Mutations in an antibody Fv against a Streptomyces S1 motif domain-containing protein

The target is an S1 motif domain-containing protein from Streptomyces, possibly a single domain of it, with the sequence: MRDAWTALKQEFPFGSEVTGTVDRVAPFGIFISIDGGRPGSAFADVAGMHHGGTDGSLVMWPEVGDPVTGVVVDHTDGHEQLKLHLR

The starting Fv, with its heavy chain (HC) and light chain (LC) each numbered sequentially, is: VH: QVQLVQSGAEVRKPGASTKVSCKASGYNFTSSPMHWVRQAPGQGLEWMGIINPNVGTTTYAQKLQGRVTMTRDTSTSTVYMELSSLRSEDTAVYYCARDEVGGGIYINAAAYWGQGTLVTVSS VL: QSVLTQPSSVSGTPGQRVTISCSGSSSINIDVTFNWYQQLPGTAPKLLIYGNNKRPSGVPDRFSGSKSGTSASLAISGLQSEDEADYYCAAIDEVLSTVVFGGGTKLTVL

Computed backbone of the complex, before any changes:
């Protein structure tokens, strides 16, 4: 049963703003821990981290432990993770 | 302009190791992941793995786990792929390939490819 | 054996529309996205389609991609002789940081 995942999706619908802490850095993106979810229950891919400028010229990879804020752009049911675009 | 320049062709004996380099230029080296993909003669593309050049984290294809190691040197903007315990079926052209990020377009796709490095394993 | 299955060959004549299928096995996560690559003889692969259905700059709009569940399709309309090449689908799992290629399809024109 996916009661926790269903609850997480209901708390954080598309377009909602989420704050969290970088849990780990993977080759395609970063995992983020948020209140109400398990460690690493949110993910931002490389494109979702390119919000530092409109031209995408600088990618600043956050480090483990850094606070981040993002907007929910997807619920990835296969992995039970929120997909974020960081601010 | 983005360029990925790979080290030259190699001939190795079974049981040896090979280490192929890929020097990147024309973009912020640490900004995007780098893939390694190989292609045996007359065969299809086989993904080997990916490295995050900023922190050096990797994921390898399951069938190569334990034999492949990918590293990078940020001071030279170079990634490396080392394959150990070589067999004849490891004979292939080895490509590095970079995901496209920056320039306002994100893609989850190897968009820029090196010229390829032929590694021949023969007894 | 293959996680992504493509037909080994497809043929058509100039001006036709052809499709190349890419069928995912039951092991593929529903969240994967699909890319397509064209490979001309003796060259490195060229990205043709990314994000299931998007074209990089410089790829003609007669190439189109689509995703249905864990499967993908590449369509080529207005087939031209220079389209003769090998075509590969790839499935990307962003969360696992993994990529898998299909076995490839040889497109023959004429």
């Amino acid at each position: 049963m996916r009661d926790a995942w269903t609850a997480l999706k209901q708390e954080f619908p598309f377009g909602s703003e989420v704050t969290g802490t970088v849990d780990r850095v993977a080759p395609f993106g970063i995992f983020i821990s948020i209140d109400g979810g398990r460690p690493g229950s949110a993910f931002a891919d490389v494109a979702g981290m390119h919000h530092g400028g409109t031209d995408g010229s600088l990618v600043m990879w956050p480090e483990v432990g850094d606070p981040v804020t993002g907007v929910v752009v997807d619920h990835t049911d296969g992995h039970e993770q929120l997909k974020l675009h960081l601010r | 302009q983005v360029q990925l320049v790979q080290s030259g062709a190699e001939v190795r004996k079974p049981g040896a190791s090979t280490k192929v380099s890929c020097k990147a230029s024309g973009y912020n080296f640490t900004s995007s992941p780098m893939h390694w993909v190989r292609q045996a003669p007359g065969q299809g593309l086989e993904w080997m793995g990916i490295i995050n050049p900023n922190v050096g984290t990797t994921t390898y294809a399951q069938k190569l786990q334990g034999r492949v190691t990918m590293t990078r040197d940020t001071s030279t903007s170079t990634v490396y792929m080392e394959l150990s315990s070589l067999r004849s079926e490891d004979t292939a052209v080895y490509y590095c390939a970079r995901d496209e990020v920056g320039g306002g377009i994100y893609i989850n796709a190897a968009a820029y490819w090196g010229q390829g490095t032929l590694v021949t394993v023969s007894s | 054996q293959s996680v992504l299955t493509q037909p080994s060959s497809v043929s058509g004549t100039p001006g036709q529309r052809v499709t190349i299928s890419c069928s995912g096995s039951s092991s593929i996560n529903i969240d994967v996205t699909f890319n397509w690559y064209q490979q001309l003889p003796g060259t490195a692969p060229k990205l043709l389609i990314y994000g299931n259905n998007k074209r990089p700059s410089g790829v003609p709009d007669r190439f189109s991609g689509s995703k249905s569940g864990t499967s993908a399709s590449l369509a080529i309309s207005g087939l031209q002789s220079e389209d003769e090449a090998d075509y590969y689908c790839a499935a990307i799992d962003e969360v696992l940081s993994t990529v898998v290629f299909g076995g490839g399809t040889k497109l023959t024109v004429l």

All structures and effects on binding described here are computed predictions, not measurements.

The first design combines HC T57Y with LC L96R. HC T57, in CDR-H2, only grazes target V25, A26 and P27, while LC L96, in CDR-L3, rests against target H79. Predicted binding is reduced, and the starting Fv remains the working design. The variant has no reliable pose, so the cause could be the bulky tyrosine, the new positive charge or both.

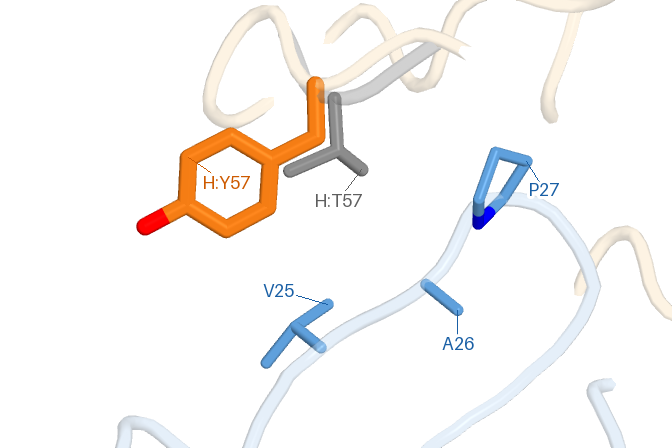
HC T57Y overlaid on the earlier pose near target V25, A26 and P27, with the old side chain gray, the new one orange and target residues blue. The close-ups each come from a single predicted structure, whose polar contacts are dashed; the text goes by what most predictions agree on, which may be fewer bonds.

HC H35M/N52Y changes two contact residues. HC H35, in CDR-H1, lies against target F28, and HC N52, in CDR-H2, hydrogen-bonds to the backbone of target A26 while touching P27 and W61. Predicted binding is greatly reduced, and the complex cannot be modelled with confidence. Tyrosine may be too large for the asparagine's place, although the methionine could also contribute.

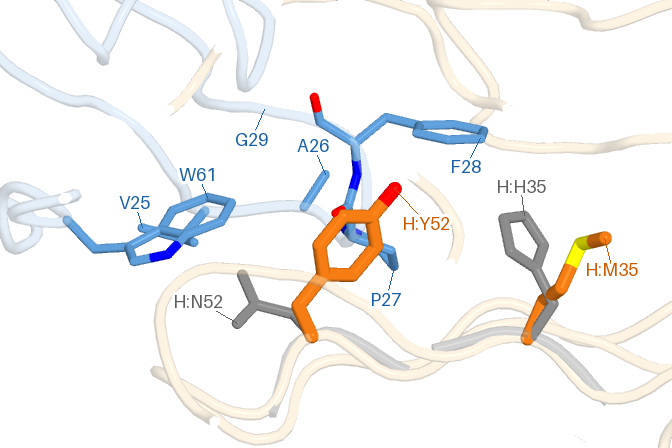
HC H35M/N52Y overlaid on the earlier pose, with target V25 to G29 and W61.

HC D99T removes a negative charge from a CDR-H3 residue that just reaches target F28. This leaves predicted binding essentially unchanged, and the mutation is not kept. Threonine makes the same marginal contact, suggesting that the charge matters little here.

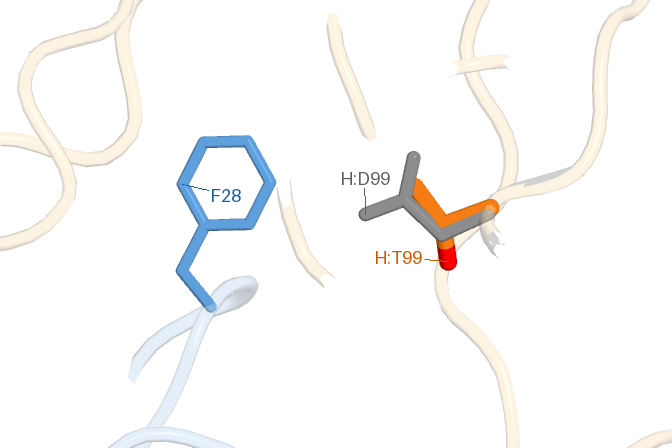
HC D99T beside target F28.

The next design pairs HC Y106Q with LC S97H. HC Y106, in CDR-H3, covers target V46 and A47, and LC S97, in CDR-L3, sits against target P27 and F28 with a hydrogen bond to the F28 backbone. The pair sharply reduces predicted binding and yields no dependable pose. Glutamine gives up an aromatic surface, and histidine may crowd the target loop, but their effects cannot be separated.

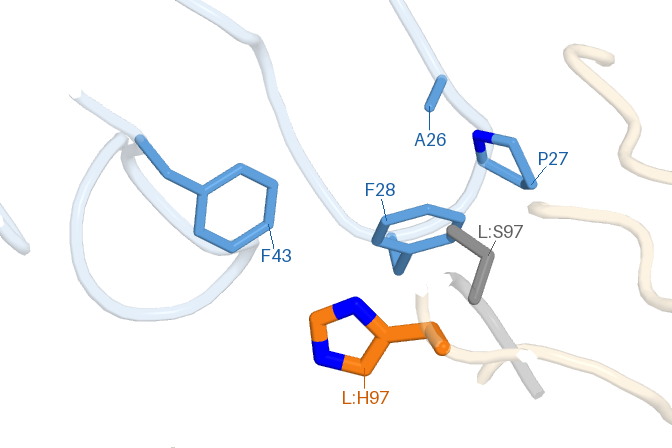
LC S97H with target A26, P27, F28 and F43.

HC N52D puts a carboxylate in place of the amide that bonds to the target A26 backbone, next to P27 and W61. Predicted binding is greatly reduced, with no trustworthy model of the complex. Aspartate is about the size of asparagine but cannot donate a side-chain hydrogen bond. The likely problem is an unpaired charge facing a backbone carbonyl in nonpolar surroundings.

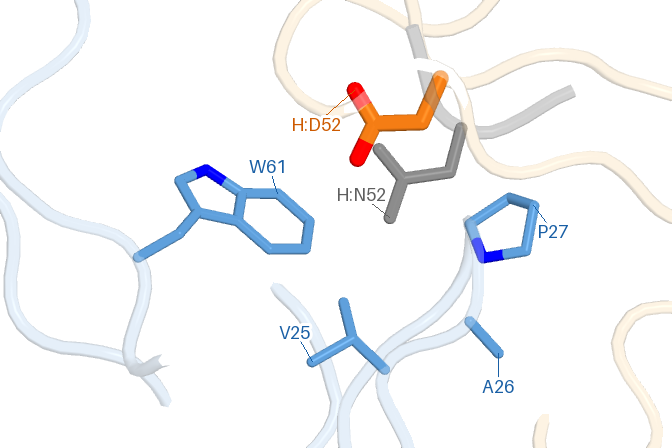
HC N52D with target V25, A26, P27 and W61.

In HC T30L/T57V, two threonines become hydrophobic. HC T30, in CDR-H1, makes a backbone hydrogen bond to target W61, and HC T57 skims target V25, A26 and P27. Predicted binding is improved, and this becomes the working design. HC L30 contacts target L58, and HC V57 settles against V25, A26 and P27. Nearby, HC N52 now bonds to the backbone of target P27, HC N54 trades its contact with target W61 for a bond to the V59 backbone, and HC V55 reaches W61. Better nonpolar packing plausibly explains the gain, though neither mutation can be credited alone.

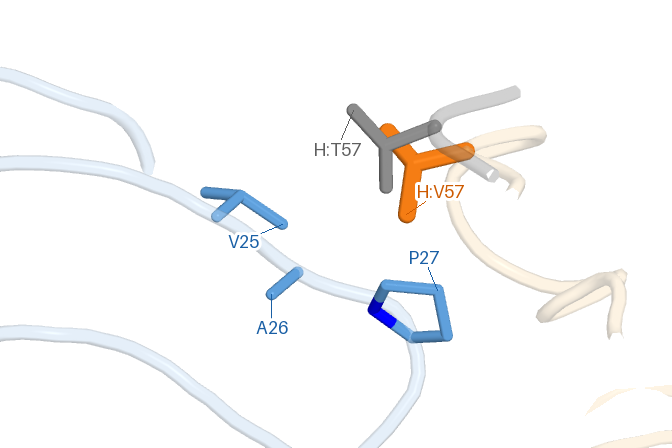
HC T57V beside target V25, A26 and P27.

HC V57F/LC V95S enlarges the valine lying on target V25, A26 and P27 and replaces the CDR-L3 valine that meets target F31, H79 and Q81. There is a large reduction in predicted binding, and no pose is convincing. Both designs with an aromatic residue at HC 57 fare poorly, which hints at limited room. Each carries a second mutation, however, and here serine may forfeit useful hydrophobic contact.

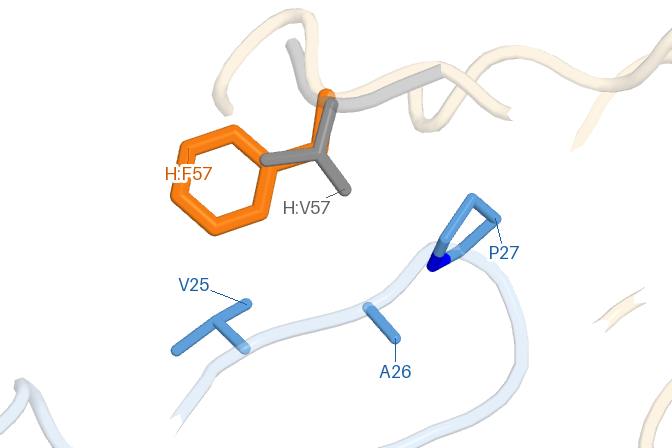
HC V57F overlaid on the earlier pose near target V25, A26 and P27.

HC L30F/V55L enlarges two hydrophobic residues, HC L30 against target L58 and HC V55 against target V25 and W61. Predicted binding is reduced. HC F30 still meets L58, but HC L55 retains only V25, and HC Y106 loses a contact with target F28. The extra bulk may disturb the fit, though either mutation could be responsible.

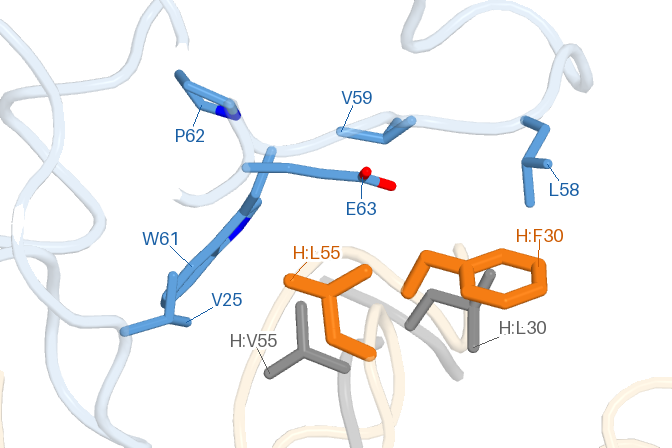
HC L30F/V55L with target V25, L58, V59, W61, P62 and E63.

HC N108K introduces a positive charge at a CDR-H3 position that touches target F28. The mutation improves predicted binding and joins HC T30L/T57V in the working design. The lysine forms a salt bridge with target D45, which apparently outweighs the nearby like charge of target K83. HC T59 also gains contact with target P27, while LC D31 loses contact with target H79.

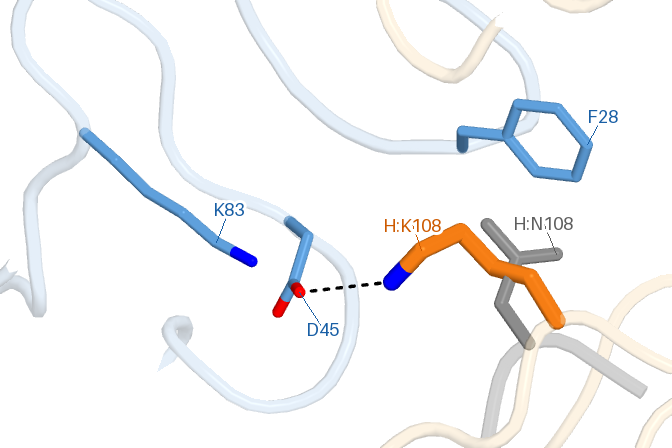
HC N108K with target F28, D45 and K83.

HC S31N/D99T alters two peripheral residues: HC S31 brushes target V46 and S57, and HC D99 brushes target F28. Predicted binding is about the same, so neither is adopted. HC N31 bonds to the backbone of target S57 and V59 and lies against L58 and V59, while HC T99 remains marginal. HC N28 also gains a bond to the target G56 backbone. These gains may be offset as HC P33, H35 and T59 lose their contacts with target V46, F28 and P27, respectively.

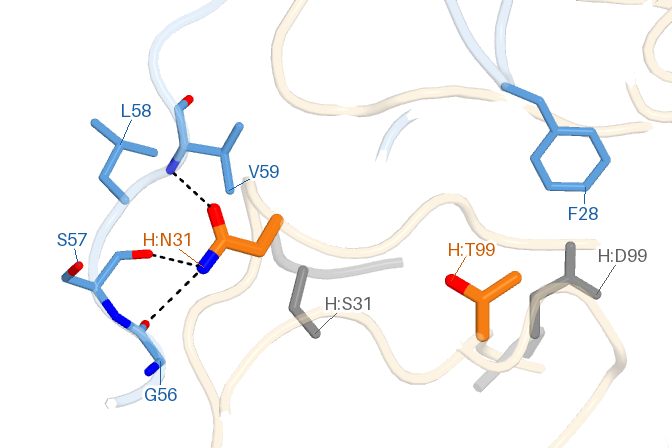
HC S31N/D99T with target F28 and G56 to V59.

HC V101G removes a CDR-H3 side chain that rests on target V46. The result is reduced predicted binding. Glycine makes no lasting contact, HC P33 shifts from target V46 to F28, and HC H35 and Y106 lose target F28 and D45, respectively. The valine probably both covers V46 and steadies a loop that glycine leaves more flexible.

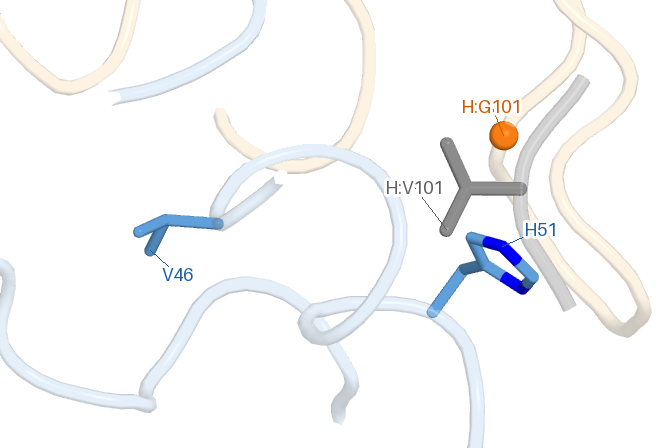
HC V101G with target V46 and H51.

HC A110P/A111L replaces two CDR-H3 alanines that have no stable contact with the target. Predicted binding is effectively unchanged, and the working design keeps its alanines. The new residues also stay clear of the target, which probably explains the tolerance.

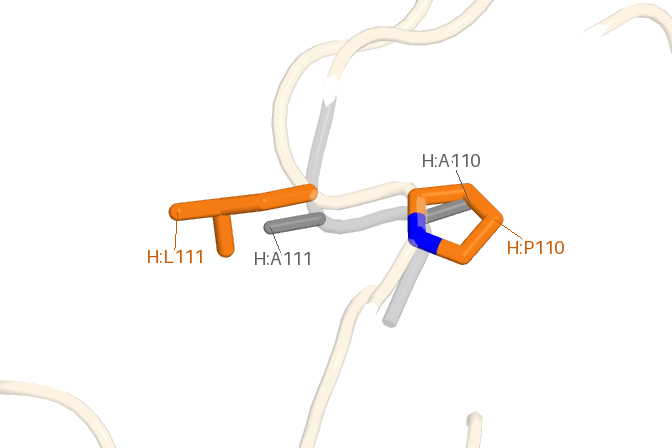
HC A110P/A111L, with no target residue near enough to be drawn.

HC P33L/K108N changes the CDR-H1 proline lying on target V46 and reverts the lysine paired with target D45. Predicted binding is reduced. HC L33 contacts target P27 and F28 instead, HC N108 returns to F28, and HC H35 and Y106 lose target F28 and V46, respectively. Losing the salt bridge is a likely cause, given the earlier effect of HC N108K alone, but the leucine's share is unknown.

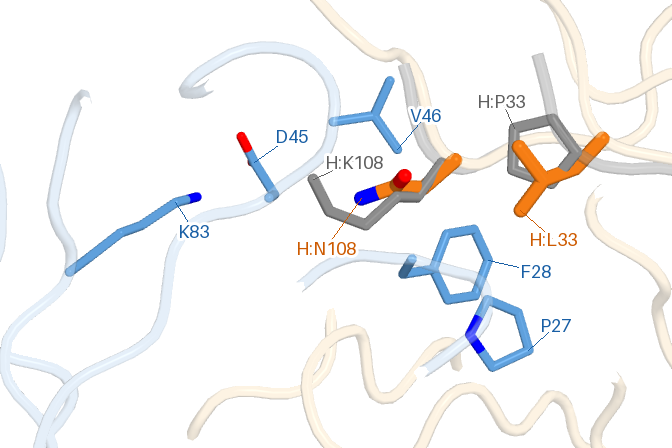
HC P33L/K108N with target P27, F28, D45, V46 and K83.

HC N52F replaces the asparagine that now bonds to the target P27 backbone and touches P27 and W61. The reduction in predicted binding is large, and no credible pose emerges. With aspartate and phenylalanine each unfavorable alone, and tyrosine unfavorable in a pair, this site seems to need a compact, neutral hydrogen-bond donor.

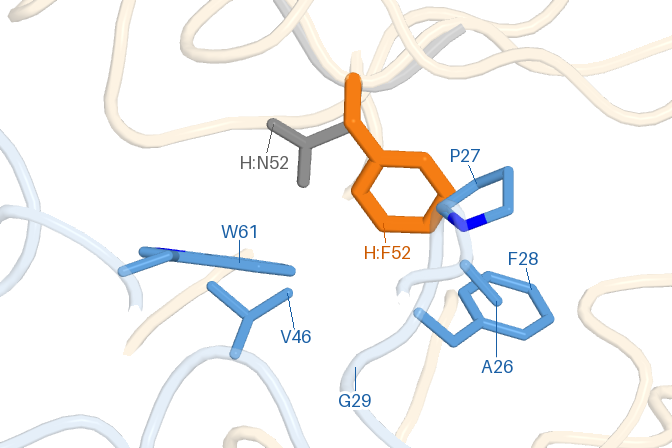
HC N52F overlaid on the earlier pose, with target A26 to G29, V46 and W61.

LC D31Y changes a CDR-L1 residue that contacts target T76 and G78 and bonds to the backbone of D77 and G78. Predicted binding shows no clear change, and the aspartate is retained. Tyrosine lies against target H79 instead, and LC V95 gains a backbone hydrogen bond to target R24. HC V55 and V57 lose target V25, and HC T59 loses P27. The Fv appears to exchange one set of contacts for another of similar value.

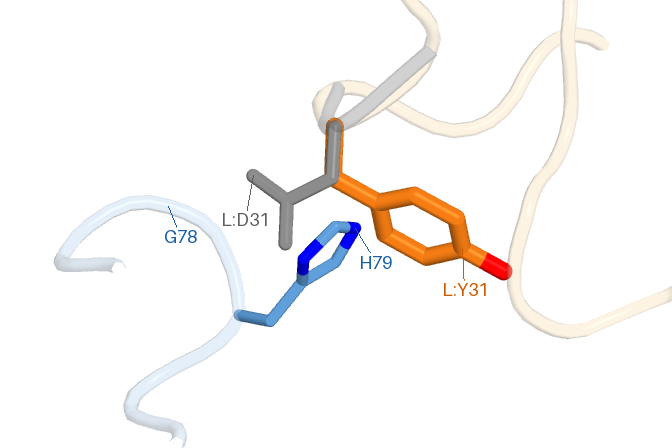
LC D31Y with target G78 and H79, the earlier binder overlaid on the new pose.

HC I105L swaps isomers at a CDR-H3 position that scarcely reaches target A47. With predicted binding about level, the swap is not carried forward. Leucine touches A47 just as lightly, so side-chain branching seems unimportant here.

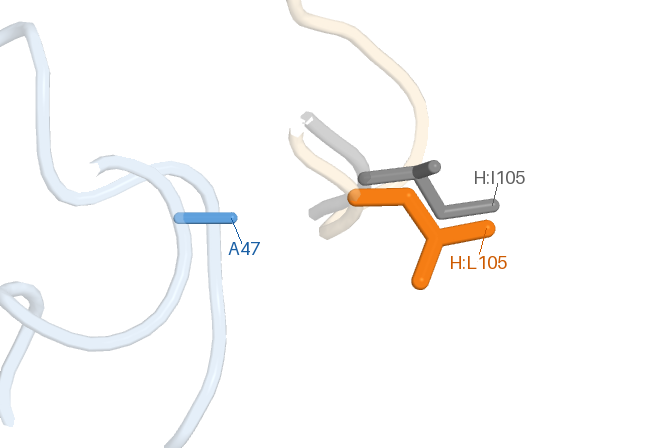
HC I105L beside target A47.

HC Y106V shrinks the tyrosine that spans target F28, D45, V46 and A47 in the working design. Predicted binding is reduced. Valine reaches only V46, while HC P33 moves from target V46 to F28, and HC H35 and T59 lose target F28 and P27, respectively. Together with the design containing HC Y106Q, this suggests that the breadth of the aromatic ring matters.

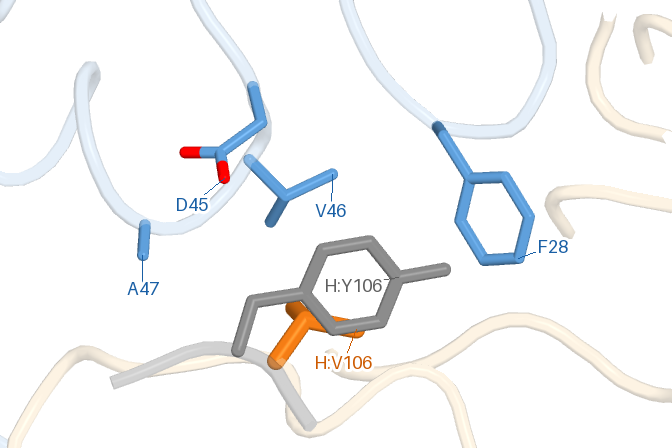
HC Y106V with target F28, D45, V46 and A47.

LC S97I replaces the serine that touches target P27 and F28 and bonds to the F28 backbone. Predicted binding is essentially unchanged, and the working design stands. Isoleucine loses the hydrogen bond but packs against target A26, P27 and F28, which may compensate. The bond therefore seems dispensable, and its loss alone would not explain the earlier result with LC S97H.

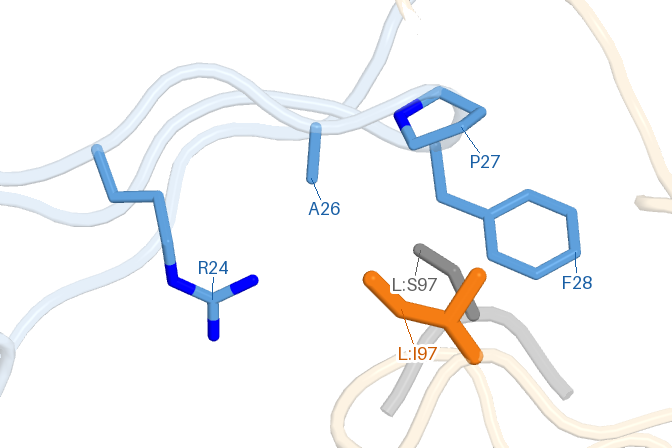
LC S97I with target R24, A26, P27 and F28.

The best design overall is HC T30L/T57V/N108K, with an unaltered LC. Its predicted binding is greatly improved over the starting Fv, although confidence in the modelled interface is only moderate. Its sequence is: VH: QVQLVQSGAEVRKPGASTKVSCKASGYNFLSSPMHWVRQAPGQGLEWMGIINPNVGVTTYAQKLQGRVTMTRDTSTSTVYMELSSLRSEDTAVYYCARDEVGGGIYIKAAAYWGQGTLVTVSS VL: QSVLTQPSSVSGTPGQRVTISCSGSSSINIDVTFNWYQQLPGTAPKLLIYGNNKRPSGVPDRFSGSKSGTSASLAISGLQSEDEADYYCAAIDEVLSTVVFGGGTKLTVL

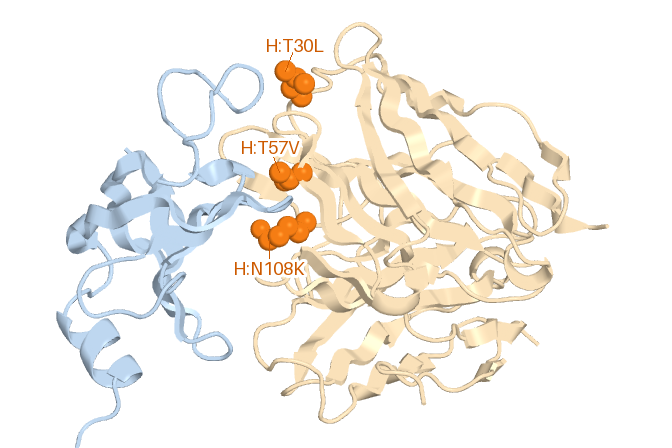
The final complex, with the target pale blue, the binder pale orange and side chains that differ from the start as orange spheres.

The predictions favor a binder that fits closely around target V25 to F28 and reaches across to D45, V46 and A47. HC 52 is the most sensitive position tested, and is best kept as an asparagine bonding to the target backbone beside P27 and W61. Compact hydrophobic residues suit HC 55 and 57, next to target V25. Leucine at HC 30 accompanies the gain with HC V57, but it is not among the final model's main contacts and its own contribution is unresolved. In CDR-H3, the predictions favor valine at HC 101 against target V46, a broad aromatic residue at HC 106, and lysine at HC 108 paired with target D45.

On the LC side, N29 and D93 hydrogen-bond to target H79, and E94 pairs with target K83, although none of these is tested by mutation. LC V95 lies against target F31, H79 and Q81 and is changed only in an unfavorable pair. LC 31 accepts tyrosine and LC 97 isoleucine without predicted gain, and changes at HC 99, 105, 110 and 111 make little difference. The predictions argue against a negative charge or a ring at HC 52, against smaller side chains at HC 101 and 106, and, less certainly, against added bulk at HC 55 and 57.